# Tuning an antibody against a RelE/StbE toxin

The target is an Actinomycetes mRNA interferase of the RelE/StbE family, bacterial toxins known for cutting messenger RNA. The site comprises a strand from the fifth to the ninth residue, the helix after it, and nearby parts of the fold.

Target sequence: MSGWHLEITRDALKTLGKIDKPMRRRLQTAIDNLADNPRPNGVVALTSEPGYLRLRVGDYRVIYRVEDERLVVVVVDLGHRREIYDR

Starting antibody Fv: VH: EVQLVESGGGLVKPGGSLRLSCAASGFNISDNAMHWVRQAPGKGLEWVSSIITVLGIIYYADSVKGRFTISRDNSGNSLFLQMNSLRVEDTAVYYCARTSFDTISLRNGNDADNWGQGTLVTVSS VL: QSVLTQTPSASGTPGQRVTISCSGSRSNIGRNDVYWFQQFPGAAPQLLIYRNNNRPSGVPARFSGSKSDTSASLAISGLRSEDEAHYYCAAGDSSLRRSVFGGGTKVTVL

Modelled complex:
């Protein structure tokens, strides 16, 4: 019973769909794992946005928020490290 | 404006087949979760099938699995339901629907908030 | 039959408050947001309440939703004759990984 809800914004979903299939699979797996552990080791909190976290997957970054009261993880953005700057 | 227009319903005998179409306008189906929901005469709503379109993630109700196939044509902005081995209990109005909320669930199902007007499928001997 | 349980009918006179219940389980209402649909005869369902207690633009304030534990409620205050319709609850289900519906409640205005 330890699973969190896992949501993705339509914009992030669209970006995920444009990524090459091998990398898309790695990202999907990493995102899915957030439902079991929303704050894995090595994740970085964004300095400007309380509740927002950054997960590294190879050269890609996944930006998400954790809504603890609702037990929901929401992926709001993702992209190559050069395209993901501080929010 | 957002529109969903179903077509392809009709009268068919048990064991027959029909293909339903849903033409979407005002949005891209590729960015959405899309659904088929049915309603037997005088009965409630029953979910049939869904697709998270860009990822190709497809779900079916147990009652239709192996007989119905959901598909889409992104360039034509259309959703389809191929219905094979039809039974009398498949008689219903079939609605095409989408989830228009800003987030899509990856684990828990997605509720539909925009609906077409439906197309009637009657399966009768 | 339906995964969520609704009483099949409710009635009231104009101006009264009518409450519709929707009962589920931990895997649906207990973990997921509840939605309500209004369906007039011969028409498609229309979204009435989303995410437990939010009204889309154009839905009158006399419609309100709530949930507690594994149950949800739709209230219609100040009942009007145009509210005569079927009302369905729905929720995501974490076990079935799909939406589930109630069997519907026919509201009759006397």
């Amino acid at each position: 019973m330890s699973g969190w809800h896992l949501e993705i914004t339509r914009d992030a979903l669209k970006t995920l769909g444009k990524i090459d299939k091998p990398m898309r699979r790695r990202l999907q797996t990493a995102i899915d794992n957030l439902a079991d552990n929303p704050r894995p080791n090595g994740v970085v909190a964004l300095t400007s946005e309380p509740g927002y976290l950054r997960l590294r997957v190879g050269d890609y970054r996944v930006i998400y928020r954790v809504e603890d009261e609702r037990l929901v993880v929401v992926v709001v953005d993702l992209g190559h490290r050069r395209e993901i700057y501080d929010r | 404006e957002v529109q969903l227009v179903e077509s392809g319903g009709g009268l068919v005998k048990p064991g027959g087949s029909l293909r339903l179409s849903c033409a979407a306008s005002g949005f891209n189906i590729s960015d959405n979760a899309m659904h088929w929901v049915r309603q037997a005469p005088g009965k409630g709503l029953e979910w049939v099938s869904s697709i998270i379109t860009v990822l190709g993630i497809i779900y079916y109700a147990d009652s239709v699995k192996g007989r119905f196939t959901i598909s889409r044509d992104n360039s034509g902005n259309s959703l389809f339901l191929q219905m094979n081995s039809l039974r009398v209990e498949d008689t219903a109005v079939y609605y095409c629907a989408r989830t228009s909320f800003d987030t899509i669930s990856l684990r828990n199902g997605n509720d539909a908030d925009n609906w077409g007007q439906g197309t009637l499928v009657t399966v009768s001997s | 039959q339906s995964v969520l349980t609704q009483t099949p009918s409710a009635s009231g006179t104009p101006g009264q408050r009518v409450t519709i219940s929707c009962s589920g389980s931990r895997s649906n209402i207990g973990r997921n947001d509840v939605y309500w649909f209004q369906q007039f005869p011969g028409a498609a369902p229309q979204l009435l309440i989303y995410r437990n207690n939010n009204r889309p633009s154009g839905v009158p304030a006399r419609f309100s939703g709530s949930k507690s534990d594994t149950s949800a409620s739709l209230a219609i205050s100040g009942l009007r004759s145009e509210d005569e319709a079927h009302y369905y609850c729905a929720a995501g289900d974490s076990s079935l990984r799909r939406s589930v519906f109630g069997g519907g409640t026919k509201v009759t205005v006397l």

H: and L: mark the antibody's heavy and light chains, numbered sequentially along each, and unprefixed residues are the target's. Initially, CDR-H3 runs along the strand, hydrogen bonding backbone to backbone with Leu6, Ile8 and Arg10, while CDR-H2 covers Leu13 on the helix.

Each trial mutates the current lead, the best design so far. All structures and binding changes here are computational predictions rather than observations.

## CDR-H3 along the strand

Q: What does H:Arg107Tyr/L:Arg31Tyr do to the starting design?

A: Computed binding goes down sharply. H:Tyr107 rests on Leu6, giving up arginine's salt bridges to Asp32 and Asp36. In CDR-L1, L:Tyr31 contacts Leu71 but loses the backbone hydrogen bond with His5. The aromatic contacts apparently do not replace the polar ones, though either mutation could be responsible.

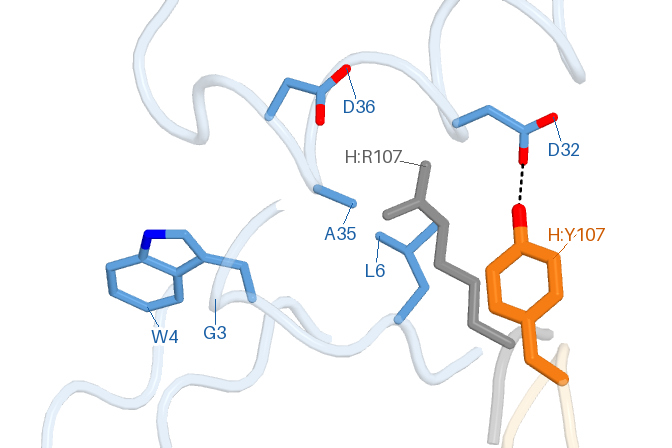
H:Arg107Tyr near Leu6, Asp32 and Asp36, with the old side chain gray, the new one orange and target residues blue. Throughout, dashed lines are the polar contacts of just the one model drawn; the text follows the consensus of the predictions, so the two can differ.

Q: How does H:Phe101Pro/H:Thr103Tyr fare?

A: It ranks lower. Proline, which has no backbone NH and restricts the loop, loses the backbone hydrogen bond with Arg10. H:Tyr103 reaches Val74 and hydrogen bonds to Arg65, but drops threonine's bond to Glu7. Like charges also approach: L:Asp33 to Glu7 and L:Arg51 to Arg70.

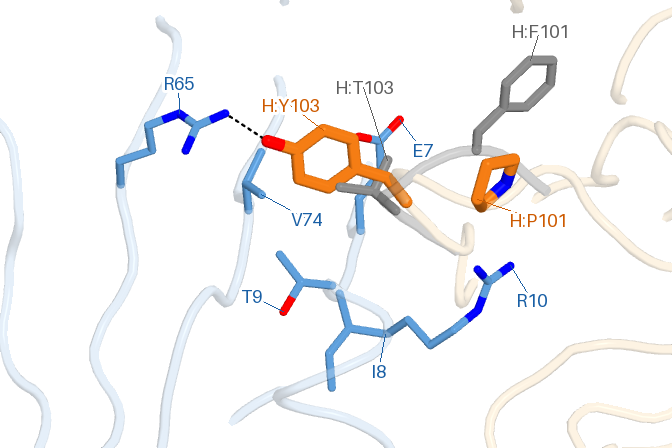
H:Phe101Pro/H:Thr103Tyr beside Glu7, Thr9, Arg10, Arg65 and Val74.

Q: And H:Asp102Glu/H:Asn108Leu?

A: This pair comes out far behind in the prediction. H:Glu102 keeps the backbone pairing with Arg10, but H:Leu108 cannot hydrogen bond to His5 as asparagine does. H:Arg107 also loses its salt bridge to Asp36. These losses may outweigh new hydrogen bonds elsewhere.

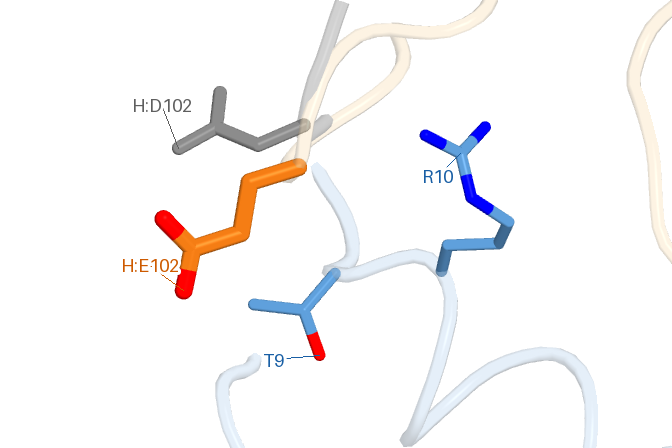
H:Asp102Glu beside Thr9 and Arg10.

Q: What happens with H:Ile104Leu/H:Ser105Phe?

A: It is expected to hurt badly, and no reliable complex emerges. In the lead, H:Ile104 pairs with the Ile8 backbone and H:Ser105 only grazes Leu6 and Glu7. Losing isoleucine's strand-favoring beta branch, or adding a bulky ring, could upset that pairing.

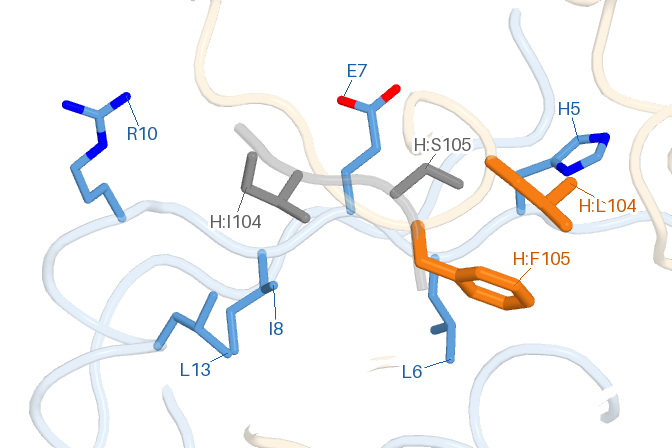
H:Ile104Leu/H:Ser105Phe near Leu6, Glu7, Ile8 and Leu13.

Q: What about H:Asp31Thr/H:Ile104Ala?

A: It ranks far lower, with no dependable binding geometry. H:Asp31, in CDR-H1, lies against Lys14 in the lead, and threonine removes its charge. Alanine removes most of the side chain opposite Ile8. Both variants lacking H:Ile104 do poorly, suggesting that it matters, although neither isolates it.

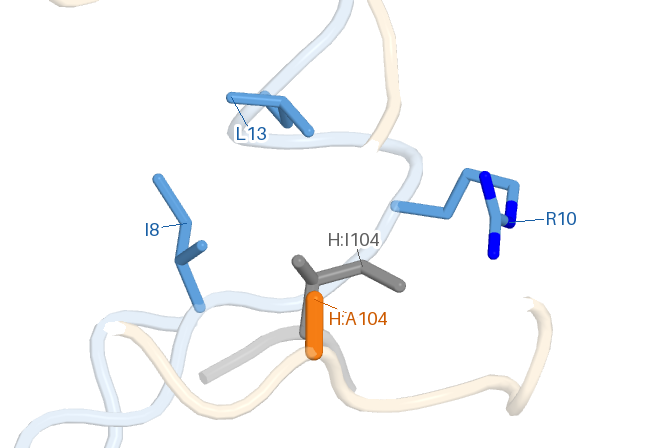
H:Ile104Ala near Ile8, Arg10 and Leu13.

## The rim and the hydrophobic surface

Q: What does H:Asn32Tyr/L:Ser94Arg, in CDR-H1 and CDR-L3, do?

A: Computed binding drops steeply, and the antibody's placement becomes uncertain. The original residues only brush Arg10 and His5, respectively. Larger replacements might crowd the rim, but such faint contacts explain little.

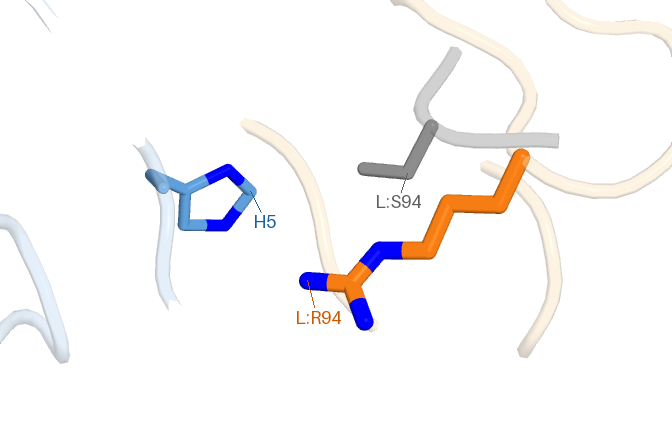
L:Ser94Arg near His5, with the variant laid onto the earlier design's pose.

Q: How does H:Leu106Lys/L:Arg26Gly compare?

A: It badly underperforms in silico, yielding no trustworthy structure. In the lead, H:Leu106 pairs with the Leu6 backbone and nestles against Leu6 and Ile8, a greasy spot probably ill suited to a charge. L:Arg26, in CDR-L1, has no stable contact to lose.

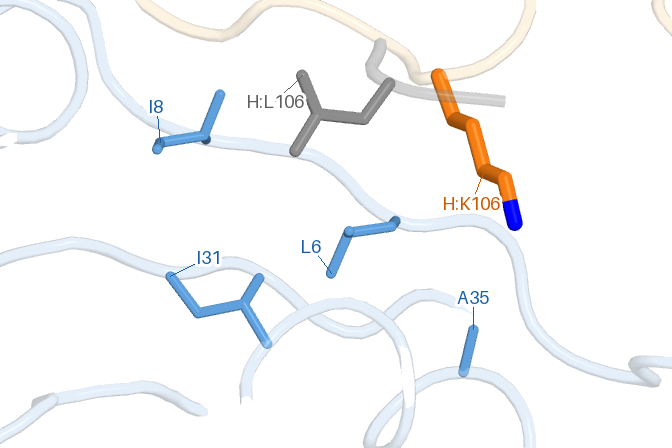
H:Leu106Lys among Leu6, Ile8, Ile31 and Ala35.

Q: And H:Val54Thr/H:Leu106Ser?

A: Again the design ranks far lower and cannot be placed reliably. H:Val54, in CDR-H2, normally covers Leu13 and Gly17. Both mutations bring a hydroxyl to a nonpolar surface, and serine probably also leaves a gap beside Leu6 and Ile8.

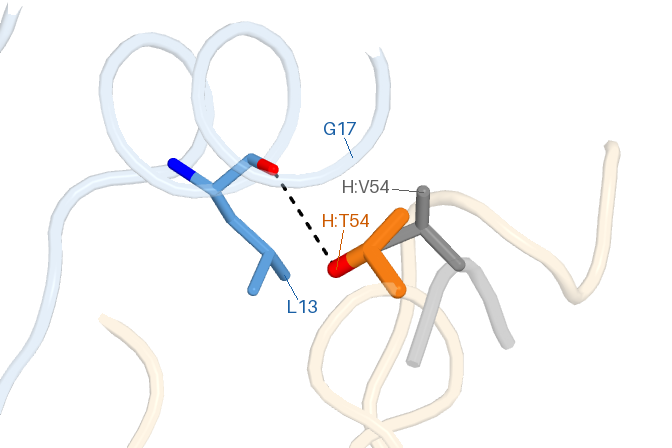
H:Val54Thr beside Leu13 and Gly17.

Q: What comes of H:Leu106Phe/L:Arg26Ile?

A: It is expected to hurt greatly, with no convincing complex. Phenylalanine is hydrophobic, but its rigid ring may not fit where leucine does. Charged, small and aromatic replacements all fare badly at H:106, which suggests that shape matters too, though each comes with a second mutation.

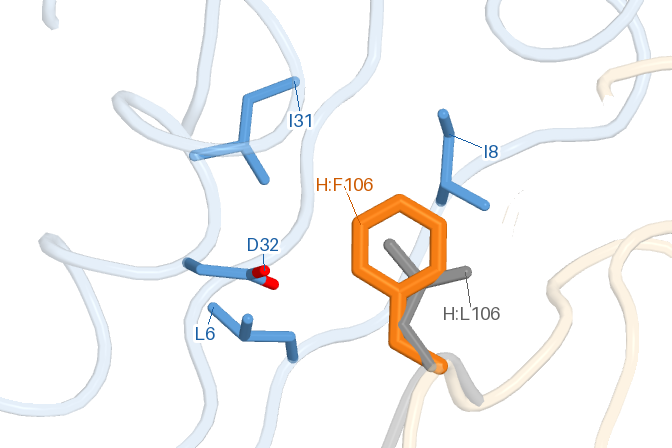
H:Leu106Phe near Leu6, Ile8, Ile31 and Asp32.

## Around His5, Leu6 and Glu7

Q: What does H:Asp31Tyr/H:Arg107Thr do?

A: It comes out ahead in the prediction and becomes the current lead. H:Tyr31 keeps the Lys14 contact. H:Thr107 gives up the salt bridges to Asp32 and Asp36, instead touching Leu6 and hydrogen bonding to its backbone. H:Ser105 gains a hydrogen bond to His5, while L:Arg31 loses its own.

Tyrosine at H:107 also reaches Leu6 but lacks that backbone bond, so a short hydroxyl side chain may suit the strand better. The credit could also belong to H:Tyr31.

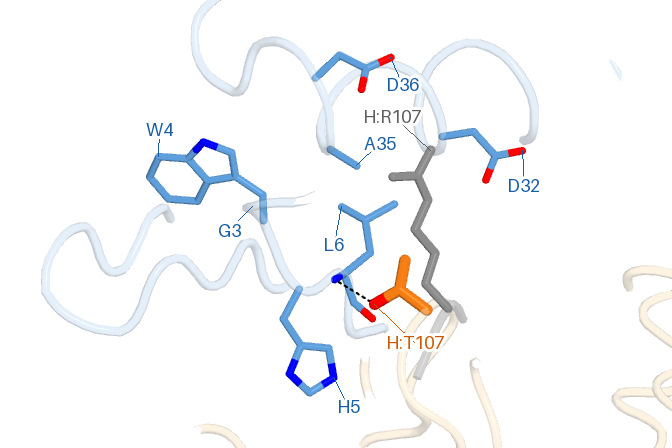
H:Arg107Thr near His5, Leu6, Asp32 and Asp36.

Q: On this lead, how does H:Thr103Ile/H:Ser105Asn fare?

A: Computed binding goes down sharply, and no settled arrangement is found. The mutations replace the hydroxyls that hydrogen bond to Glu7 and His5, respectively. Losing both together may loosen the loop.

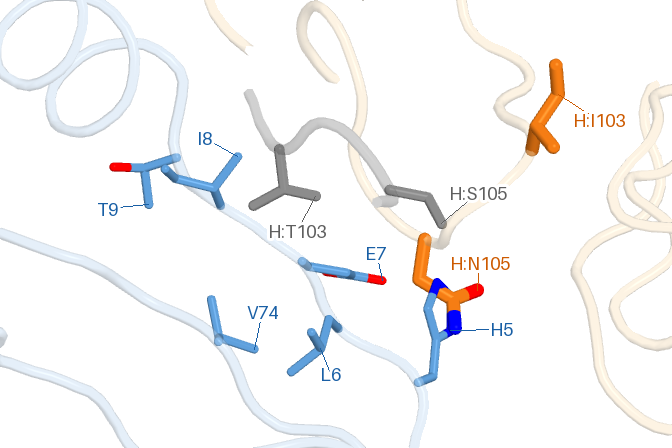
H:Thr103Ile/H:Ser105Asn near His5, Glu7 and Thr9, with the variant laid onto the earlier design's pose.

Q: What about H:Ser105Asn/H:Asp111Val?

A: It outperforms the current lead in silico and replaces it. H:Asn105 leaves His5 and only skims Leu6 and Glu7, while L:Arg31 and L:Ser94 form hydrogen bonds to His5. H:Val111, further along CDR-H3, makes no lasting target contact, just like the aspartate it replaces. The benefit seems indirect, perhaps through a loop shift that lets the light chain engage.

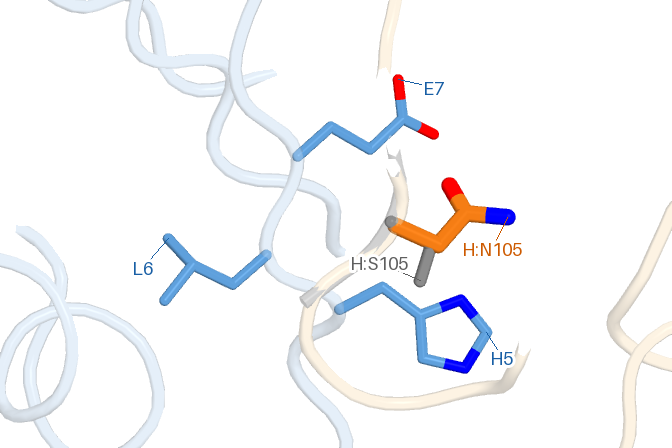
H:Ser105Asn beside His5, Leu6 and Glu7.

Q: How does H:Asn108Leu/L:Arg31Ser do?

A: It ranks lower. In the current lead, L:Arg31 hydrogen bonds to His5 and the backbones of Gly3, Arg70 and Leu71. Serine, presumably too short, loses all of this. H:Leu108 touches His5 but forfeits asparagine's hydrogen bond.

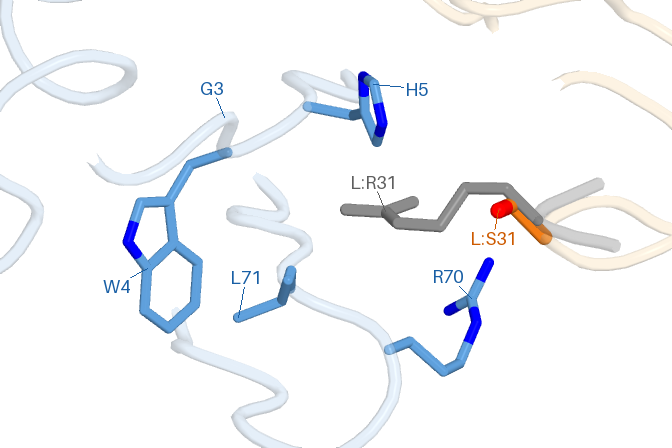
L:Arg31Ser near Gly3, His5, Arg70 and Leu71.

Q: And H:Asn32Gln/L:Arg31Leu?

A: This is expected to hurt. H:Gln32 preserves the hydrogen bond that asparagine now makes to Arg10. L:Leu31 merely brushes His5, Arg70 and Leu71, and L:Ser94 loses its bond to His5. Like the tyrosine and serine variants, this points to a need for arginine's reach and hydrogen bond donors.

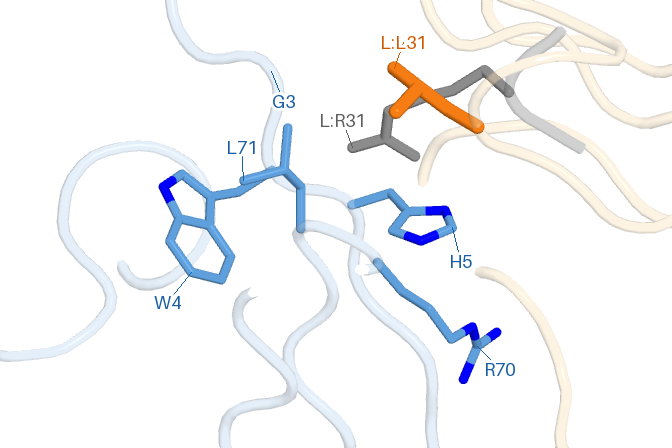
L:Arg31Leu near Gly3, His5, Arg70 and Leu71.

Q: What happens with H:Thr107Arg/H:Asn108Tyr?

A: It falls behind in the prediction. Arginine restores the salt bridges to Asp32 and Asp36 but loses threonine's bond to the Leu6 backbone. H:Tyr108 lies against His5 without hydrogen bonding, and L:Ser94 lets go of His5. The salt bridges appear not to cover these losses.

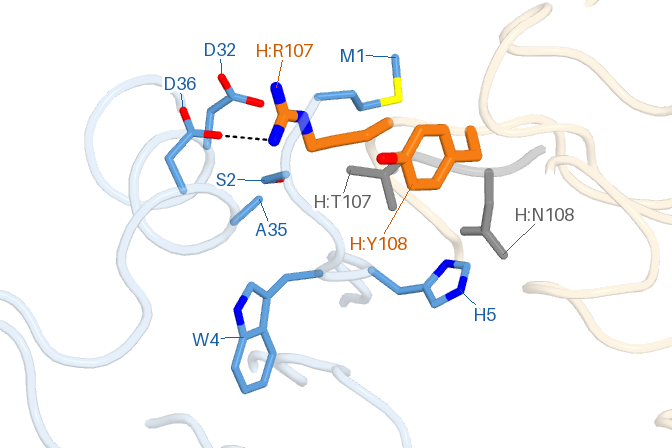
H:Thr107Arg/H:Asn108Tyr near His5, Asp32 and Asp36.

## From the strand to the helices

Q: How does H:Ala33Pro/H:Thr103Ile compare?

A: Computed binding goes up, making this the current lead. H:Ile103 loses the hydrogen bond to Glu7 but stays against Glu7 and Thr9. H:Ile104 gains contact with Ile8 and Arg10, and H:Val54 with Leu16. H:Pro33, like alanine, stays off the target, though it may stiffen CDR-H1.

H:Ile103 and H:Asn105, which do so poorly as a pair earlier, now coexist in the lead. Their effect seems to depend on the background, which now includes H:Pro33 and H:Val111.

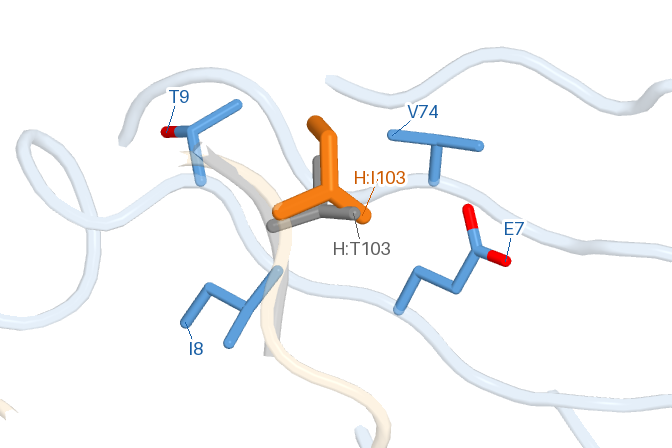
H:Thr103Ile beside Glu7, Ile8, Thr9 and Val74.

Q: What does H:Leu55Asn/L:Asn32Tyr do?

A: It ranks far lower. H:Leu55, in CDR-H2, covers Leu13 and Gln28, with a backbone hydrogen bond to the latter. Asparagine turns to hydrogen bond with Arg24 instead, and H:Val54 loses Leu13 and Leu16. In CDR-L1, L:Tyr32 turns a faint His5 contact into a hydrogen bond, which apparently cannot offset the lost hydrophobic cover.

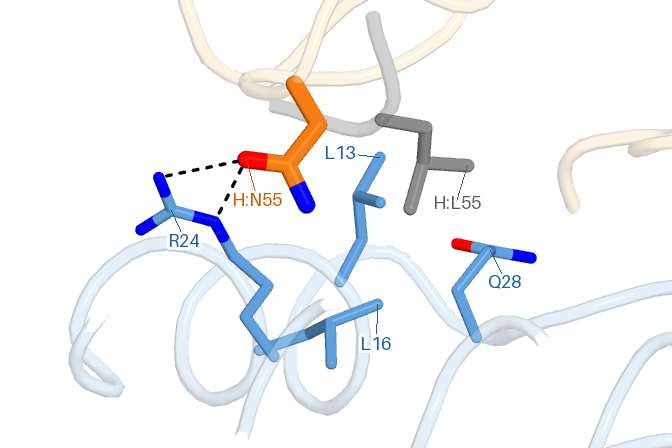
H:Leu55Asn near Leu13, Leu16, Arg24 and Gln28.

Q: And H:Phe101Ser/L:Gly92Ser?

A: Computed binding is about the same, so the current lead stays. H:Ser101 keeps the backbone hydrogen bond with Arg10, suggesting that the ring is dispensable. L:Ser92, in CDR-L3, stays clear of the target, as glycine does. Elsewhere, H:Thr107 gains a bond to His5 while L:Arg31 loses its bond to Gly3.

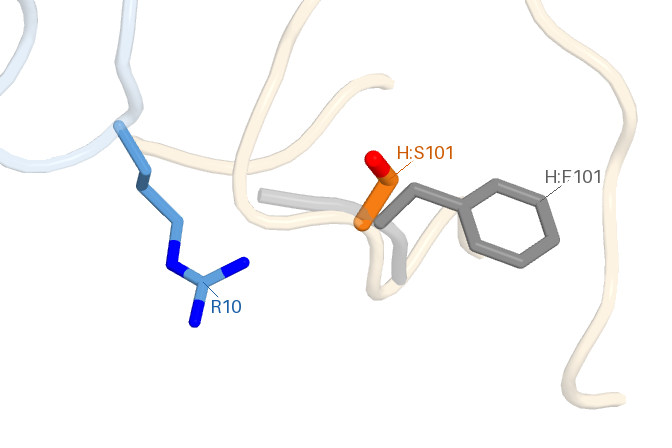
H:Phe101Ser beside Arg10.

## The whole interface

The best design carries H:Asp31Tyr/H:Ala33Pro/H:Thr103Ile/H:Ser105Asn/H:Arg107Thr/H:Asp111Val, with the light chain unchanged. It ranks far higher than the start, and its interface is predicted with confidence.

Final sequence: VH: EVQLVESGGGLVKPGGSLRLSCAASGFNISYNPMHWVRQAPGKGLEWVSSIITVLGIIYYADSVKGRFTISRDNSGNSLFLQMNSLRVEDTAVYYCARTSFDIINLTNGNVADNWGQGTLVTVSS VL: QSVLTQTPSASGTPGQRVTISCSGSRSNIGRNDVYWFQQFPGAAPQLLIYRNNNRPSGVPARFSGSKSDTSASLAISGLRSEDEAHYYCAAGDSSLRRSVFGGGTKVTVL

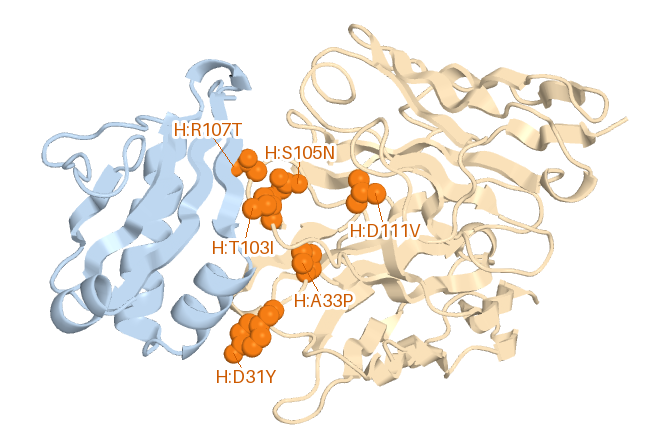
The final complex, with the target pale blue, the antibody pale orange and side chains that differ from the start as orange spheres.

The predictions favor a CDR-H3 that pairs with the target's strand, H:Asp102, H:Ile104 and H:Leu106 bonding to the backbones of Arg10, Ile8 and Leu6. H:Asp102 also forms a salt bridge with Arg10. Branched aliphatic side chains suit H:104 and H:106, as they do H:54 and H:55 over Leu13 and its neighbors. Around His5 and Leu6, the preference is for hydrogen bonding side chains: a short threonine at H:107, asparagine at H:108, a long arginine at L:31 and serine at L:94. Tyrosine fits at H:31, isoleucine at H:103 depends on context, and H:101 accepts serine.

The predictions argue against polar residues on the hydrophobic patches, reshaping H:Ile104 or H:Leu106, proline at H:101, and trading the strand's hydrogen bonds for salt bridges to Asp32 and Asp36. Because every trial changes two residues, each single-position preference remains an inference.